A phenylalanine sits among tyrosines and glutamines on the helical surface of the flagellar protein FliJ from Halieaceae. That surface is our target, and the binder is an 84-residue miniprotein. Nothing here is measured: every structure and outcome is a computational prediction.

Target: MKRSDRLKQVAGHMSEERDVASRKLVELRAEMDQAEQQLQGLKQYLASYQAELEQIQQEGVSSARLQNYTAFLGQLHEALQQQERKTRNARLMFERQMDVWYQARTHVRAVEKAADRRAVVELHSADKSEQRLQDDLSLYRLAAAKR

Starting binder: SSSFSSDSESSRLYRSMLKNLFRMARDVIEEIDSADDDDDDDADEVVSDIRRGLRMLKQLFPGIKLVANIGGFSPEEVEEIAEE

Computed backbone of the complex, before any changes:
Amino acid sequence: MKRSDRLKQVAGHMSEERDVASRKLVELRAEMDQAEQQLQGLKQYLASYQAELEQIQQEGVSSARLQNYTAFLGQLHEALQQQERKTRNARLMFERQMDVWYQARTHVRAVEKAADRRAVVELHSADKSEQRLQDDLSLYRLAAAKR
Amino acid sequence: SSSFSSDSESSRLYRSMLKNLFRMARDVIEEIDSADDDDDDDADEVVSDIRRGLRMLKQLFPGIKLVANIGGFSPEEVEEIAEE
């Protein structure tokens, strides 16, 4: 088996690695998008909750109810901080996987280029061997004709 | 890569927020009943507010399941309220 053929087989296996990285990338993008949706939903709810609390305070509210509303507001801020961390981590994981995929793609291209270059060298060697054979056959036929 | 979004910290926060949400609702309903006014619109508003909060919490904590009662509501009742 030619060396260029062996390099092409290696490139095929590396291409499978690139494809695995690509599927992981799709997965992580979905996770990042979901985390962003959760963050935006929480932000919207928090804004509505704060507006409702302001309205209730203007209308007058018992001290016990105000304490309950304020406690839940604190929990919403805690959930917001947690979701902001989750979203940031999901984005970081996606960005790291983009680097993994890009490196895999670069490696496949490098081996494919090496295989192509080797194939050109092998073709040149085959051409020279065939040219020598044709020259030898031409000389033999010429010599046989003179007899 | 960690996918422990339903870890014990998140589960504790979810359950605590549910308890407070239902406590706030109970306190408002008790206030309405003690006022001796028959105002069904106020009670319906409280139920609507609870549903909005519960939907937000389930969206935020989608993988966390309840196995015990919260604030006097069974896991099945919590799911039924959230789906409306």

The binder's first helix lies along the target's Phe72 and Gln75, and its second along the target's Leu42 and Tyr45. Each step mutates the current lead, initially the starting binder. Mutations always belong to the binder, and their contact partners to the target.

Step 1. Do Met17 to Arg, Leu21 to Phe and Asp27 to Ser tend to improve or spoil binding? Met17 nestles among the target's Phe72, Gln75, Leu76 and Ala79, Leu21 touches Phe72, and Asp27 hydrogen-bonds to Asn68.

Prediction: They spoil it badly, leaving no reliable binding pose. A charge in Met17's largely greasy niche is a plausible cause.

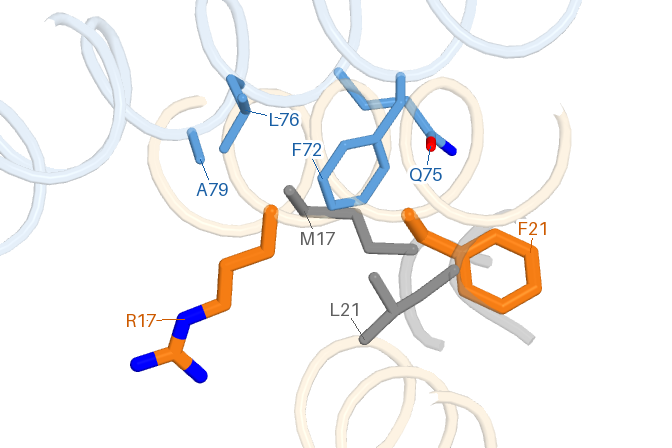
Met17 to Arg and Leu21 to Phe, overlaid on the earlier pose near the target's Phe72 and Leu76, with old side chains gray, new ones orange and target residues blue. Only one of the repeated predictions is pictured each time, with dashes for its possible hydrogen bonds; the text follows the consensus of the predictions, so the two can differ.

Step 2. Is it true that Glu9 to Ser, Asp37 to Ser and Met56 to Ile weaken binding? Glu9 sits near the target's like-charged Glu78, Asp37 has no stable partner, and Met56 rests on Tyr45.

Prediction: Yes, binding is weaker. Ile56 still meets Tyr45 and neither serine finds a partner, so the contacts offer little explanation.

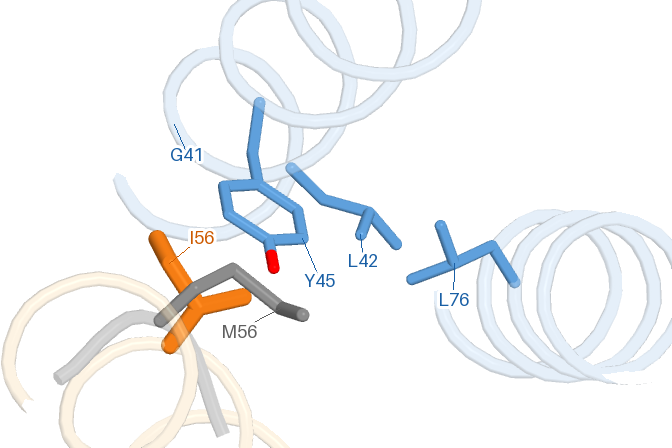
Met56 to Ile beside the target's Leu42 and Tyr45.

Step 3. Do Asn20 to Thr, Asp42 to Lys and Glu45 to Arg affect binding? Asn20 hydrogen-bonds to the target's Gln75, while the two acids make no lasting contact.

Prediction: Binding improves, and this becomes the current lead. Thr20 keeps the hydrogen bond and also reaches Phe72, as suits a side chain with both a hydroxyl and a methyl. Lys42 and Arg45 have no stable partners, though making this acidic binder less negative may also help.

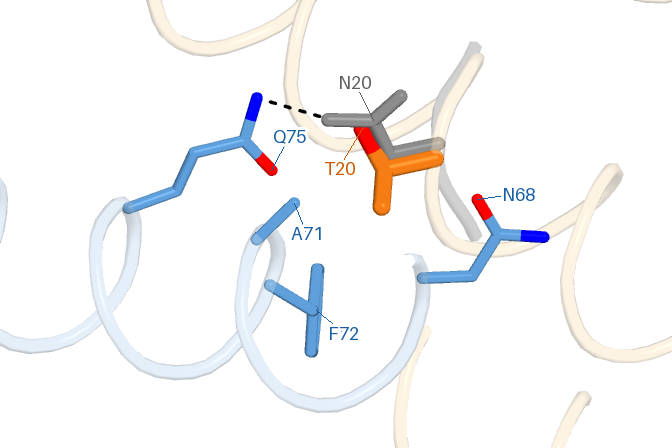
Asn20 to Thr beside the target's Phe72 and Gln75.

Step 4. After Glu9 to Ile, Met24 to His and Glu31 to Ala, does the binder attach better? Glu9 is near the target's Glu78, Met24 lies against Tyr49, Asn68, Tyr69 and Phe72, and Glu31 forms a salt bridge with Arg65.

Prediction: No, far less well. His24 hydrogen-bonds to Tyr69 but loses Tyr49 and Phe72, Ile9 only grazes Gln82, and the salt bridge disappears. A polar ring probably fits this aromatic cluster poorly.

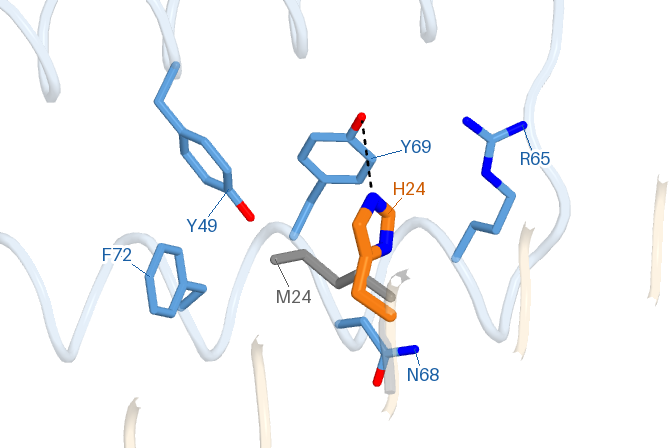
Met24 to His among the target's Tyr49, Tyr69 and Phe72.

Step 5. How does affinity change with Ser1 to Glu, Glu9 to Gln and Glu31 to Leu? Ser1 is free of the target, Glu9 neighbors its Glu78, and Glu31 pairs with Arg65.

Prediction: Affinity falls. Glu1 finds no partner, Gln9 brushes Gln82, and Leu31 lets go of Arg65. Losing the salt bridge likely outweighs any relief from repulsion.

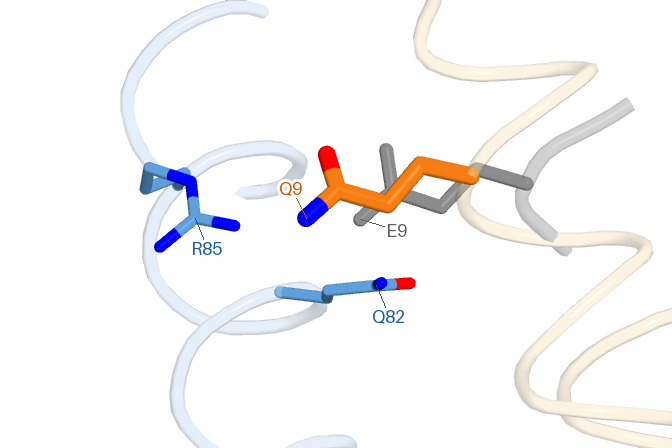
Glu9 to Gln near the target's Gln82 and Arg85.

Step 6. Which way do Glu9 to Phe, Met17 to Phe and Leu60 to Met push binding? Glu9 is by the target's Glu78, Met17 occupies its niche beside Phe72, and Leu60 touches Leu42 and Gln83.

Prediction: Sharply downward, with no dependable pose. Being hydrophobic may not suffice at position 17, where a rigid ring cannot bend as methionine does.

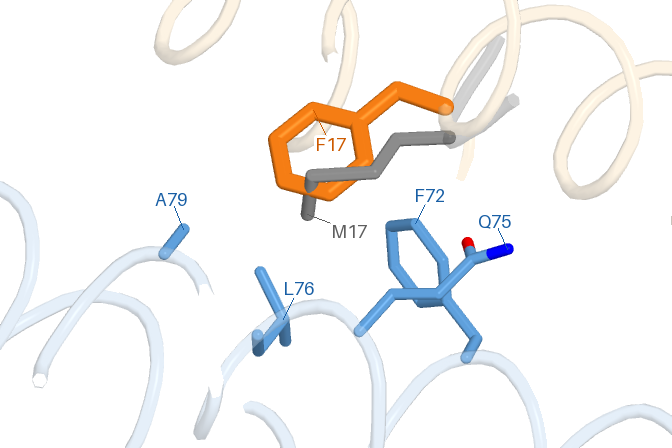
Met17 to Phe beside the target's Phe72, Leu76 and Ala79.

Step 7. Do Leu13 to Trp, Gly53 to Asn and Leu60 to Phe help or hurt? Leu13 lies against the target's Glu78 and Ala79, Gly53 skims Tyr45, and Leu60 meets Leu42 and Gln83.

Prediction: They hurt greatly, and the complex has no trustworthy arrangement. All three add bulk, so crowding is a reasonable guess.

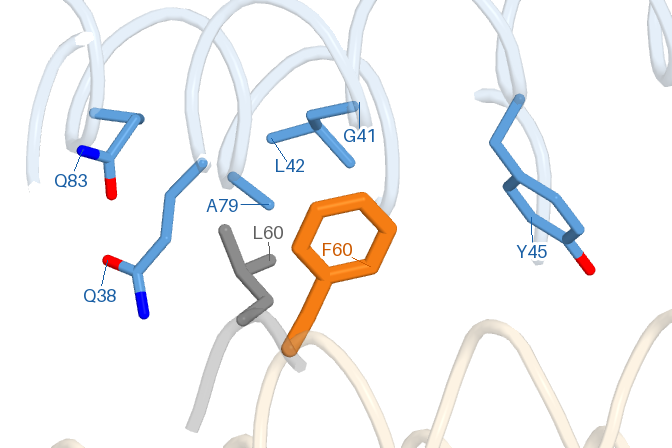
Leu60 to Phe near the target's Leu42 and Gln83.

Step 8. Would a colleague be right to expect poorer binding from Leu21 to Gln, Asp27 to Phe and Glu31 to Ile? The original residues engage the target's Phe72, Asn68 and Arg65, respectively.

Prediction: Yes, much poorer, with no convincing pose. Putting a polar group by an aromatic ring and greasy groups by polar partners probably mismatches both patches.

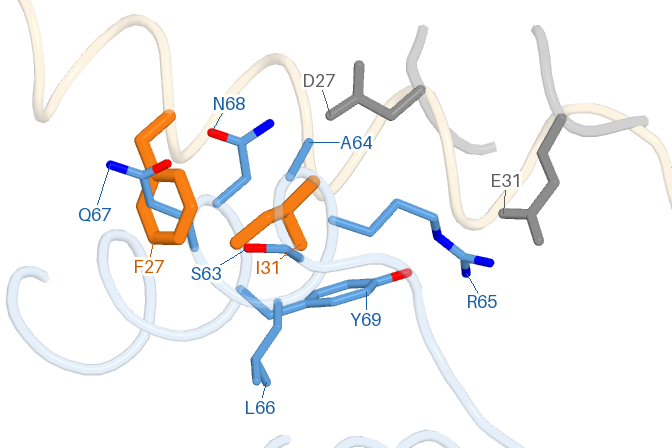
Asp27 to Phe and Glu31 to Ile, overlaid on the earlier pose near the target's Arg65 and Asn68.

Step 9. Do Ser16 to Asn, Arg52 to Glu and Phe61 to Leu make a difference? Ser16 hydrogen-bonds to the target's Gln75, Arg52 touches Tyr45 and forms a salt bridge with Glu52, and Phe61 grazes Gln82.

Prediction: Binding weakens greatly. Asn16 loses the hydrogen bonding and Leu61 makes no lasting contact. The new glutamate still touches Tyr45, but may be repelled by the target's Glu52.

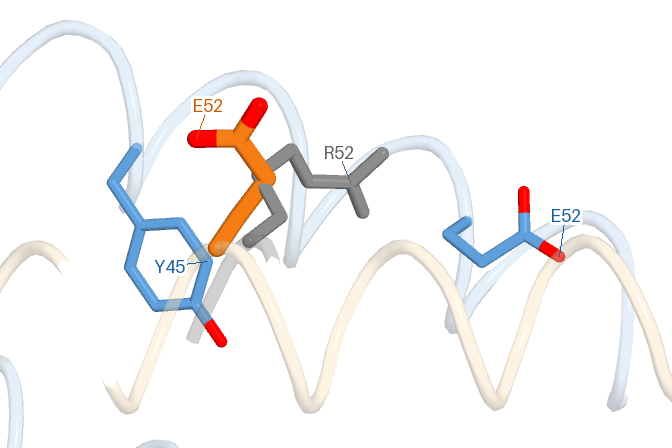
Arg52 to Glu beside the target's Tyr45 and Glu52.

Step 10. Is attachment better after Met24 to Ile, Glu31 to His and Arg52 to Gln? Met24 sits in the target's aromatic cluster, Glu31 pairs with Arg65, and Arg52 contacts Tyr45 and Glu52.

Prediction: No, it is worse. Ile24 no longer reaches Tyr49, His31 only brushes Arg65, and Gln52 keeps just Tyr45. Shorter reach at position 24 and the lost Arg65 pairing are likely contributors.

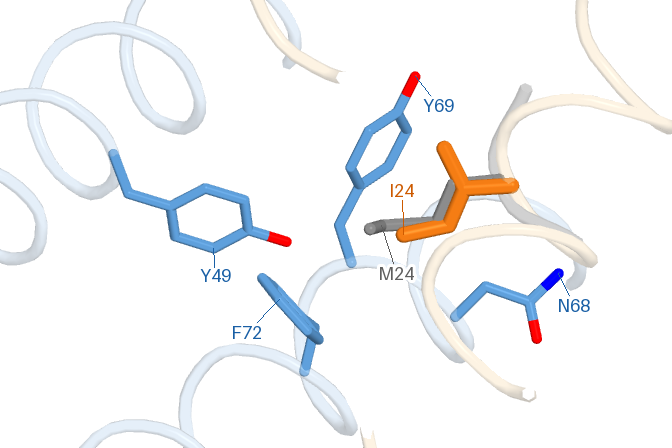
Met24 to Ile among the target's Tyr49, Tyr69 and Phe72.

Step 11. What happens to affinity with Ser1 to Val, Leu60 to Lys and Phe61 to Leu? Ser1 has no partner, Leu60 rests on the target's Leu42 and Gln83, and Phe61 skims Gln82.

Prediction: It falls steeply. Lys60 hydrogen-bonds to Gln38 and Gln83 but abandons Leu42, while Val1 and Leu61 hold nothing. Polar bonds seem a poor trade for that hydrophobic contact.

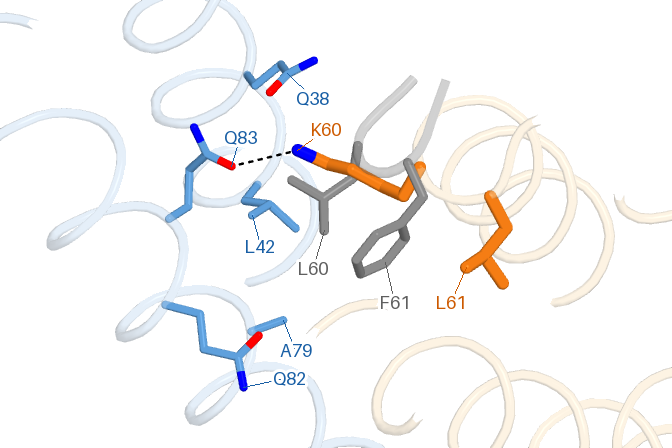
Leu60 to Lys and Phe61 to Leu near the target's Gln38, Leu42 and Gln83.

Step 12. In which direction do Leu21 to Arg, Asp27 to Arg and Gln59 to Lys move binding? Leu21 touches the target's Phe72, Asp27 bonds to Asn68, and Gln59 makes a backbone hydrogen bond with Gln38.

Prediction: Far downward, with no credible pose. Arg21 may suit the hydrophobic patch poorly, and Arg27 could repel the target's Arg65.

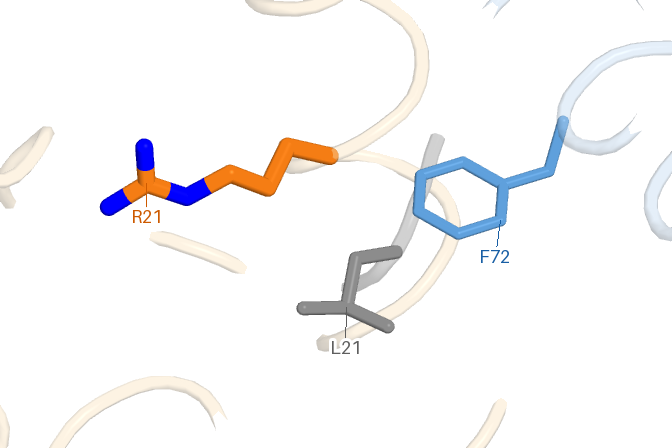
Leu21 to Arg, overlaid on the earlier pose beside the target's Phe72.

Step 13. Do Asp44 to Arg, Asp49 to Ile and Arg52 to Ala improve or spoil binding? Asp44 has no partner, Asp49 sits near the target's like-charged Glu52, and Arg52 contacts both that glutamate and Tyr45.

Prediction: They improve it, and this becomes the current lead. Ile49 settles against the target's Tyr45, Ser48 and Tyr49, Ala52 still touches Tyr45, and Arg44 stays free. The binder's Arg45 now reaches Glu52 and Gln55, and its Lys42 bonds to the backbone of Gly60. Replacing repulsion with hydrophobic contact probably helps, and the old salt bridge appears dispensable here.

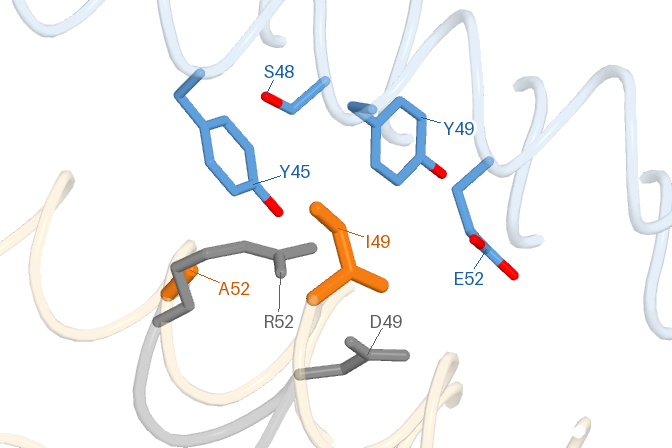
Asp49 to Ile and Arg52 to Ala beside the target's Tyr45, Tyr49 and Glu52.

Step 14. Is binding poorer with Val46 to Gln, Leu54 to Phe and Met56 to Leu? Val46 touches the target's Ile56, Leu54 has no partner, and Met56 lies against Leu42 and Tyr45.

Prediction: No, it is comparable, and the current lead stays. Gln46 trades Ile56 for hydrogen bonds to Arg65 and Tyr69, perhaps an even exchange. Leu56 preserves methionine's contacts, and Phe54 makes none.

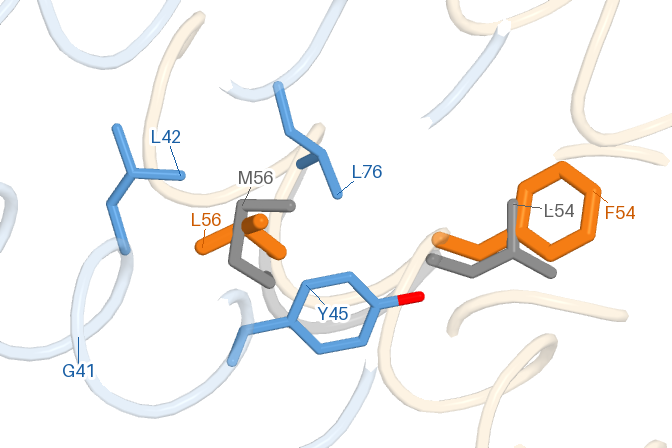
Met56 to Leu and Leu54 to Phe, with the target's Leu42 and Tyr45.

Step 15. Do Glu9 to Leu, Leu13 to Asn and Leu60 to Glu affect binding? Glu9 now grazes the target's Gln82 and Arg85, Leu13 meets Glu78 and Ala79, and Leu60 touches Leu42 and Gln83.

Prediction: Binding weakens sharply. Leu9 and Asn13 engage Gln82, while Glu60 turns to Gln37 and Gln38. These gains apparently cannot replace the original leucines' packing.

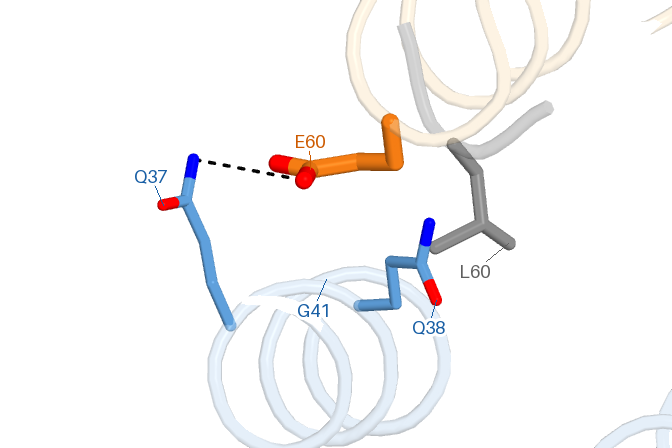
Leu60 to Glu near the target's Gln37 and Gln38, with the old binder overlaid on the new pose.

Step 16. Does the binder attach better after Met17 to His, Val46 to His and Gly53 to Ile? Met17 fills its niche by the target's Phe72, Val46 touches Ile56, and Gly53 skims Tyr45.

Prediction: No, far less well. The pose shifts: His17 moves to Glu78, His46 meets Tyr49 and Tyr69, and Ile53 takes over Phe72 and Leu76. Losing methionine and adding bulk at position 53 may together dislodge the helices.

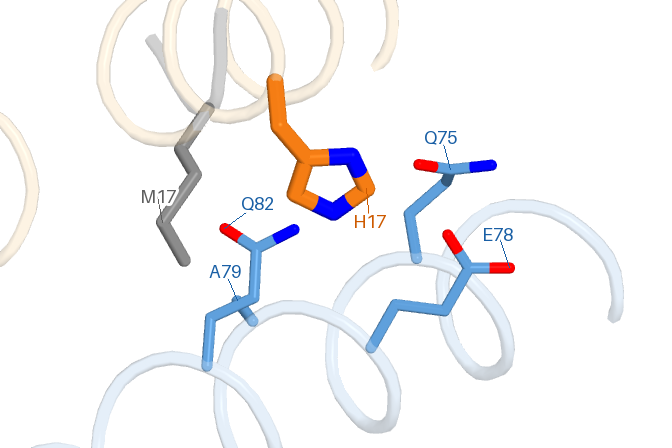
Met17 to His near the target's Glu78 and Ala79, with the old binder overlaid on the new pose.

Step 17. How does affinity respond to Ser16 to Arg, Asp33 to Glu and Val46 to Gln? Ser16 hydrogen-bonds to the target's Gln75, Asp33 has no partner, and Val46 touches Ile56.

Prediction: It holds about steady, so the current lead stays. Arg16 forms a salt bridge with Glu78, Gln46 again bonds to Arg65 and Tyr69, and Glu33 remains free. The new contacts seem to balance those lost.

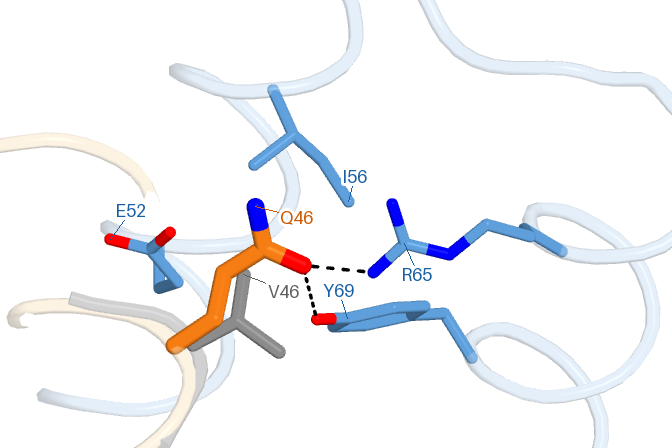
Val46 to Gln among the target's Ile56, Arg65 and Tyr69.

The best design overall, predicted to bind better than the start, carries the mutations of steps 3 and 13: SSSFSSDSESSRLYRSMLKTLFRMARDVIEEIDSADDDDDDKARRVVSIIRAGLRMLKQLFPGIKLVANIGGFSPEEVEEIAEE

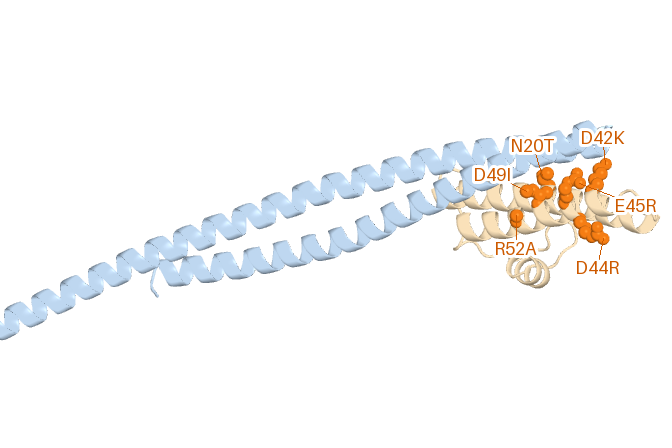
The final complex, with the target pale blue, the binder pale orange and changed side chains as orange spheres.

So what does this target want? Mutations came in groups, so each position's role is an inference. The predictions favor aliphatic side chains along the binder's first helix: Leu13 by the target's Ala79, and Met17, Leu21 and Met24 around its Phe72. Beside them, Thr20 bonds to the target's Gln75, and Asp27 and Glu31 complement its Asn68 and Arg65.

On the second helix, they favor Ile49, Ala52, methionine or leucine at 56, and Leu60 over the target's Leu42, Tyr45 and Tyr49 patch, with the binder's Arg45 forming salt bridges to the target's Glu52 and Glu59. Positions 16 and 46 tolerate some polar alternatives. The predictions argue against rings or polar groups replacing the core leucines and methionines, bulk at Gly53, acids facing the target's Glu52, and giving up the salt bridge to its Arg65.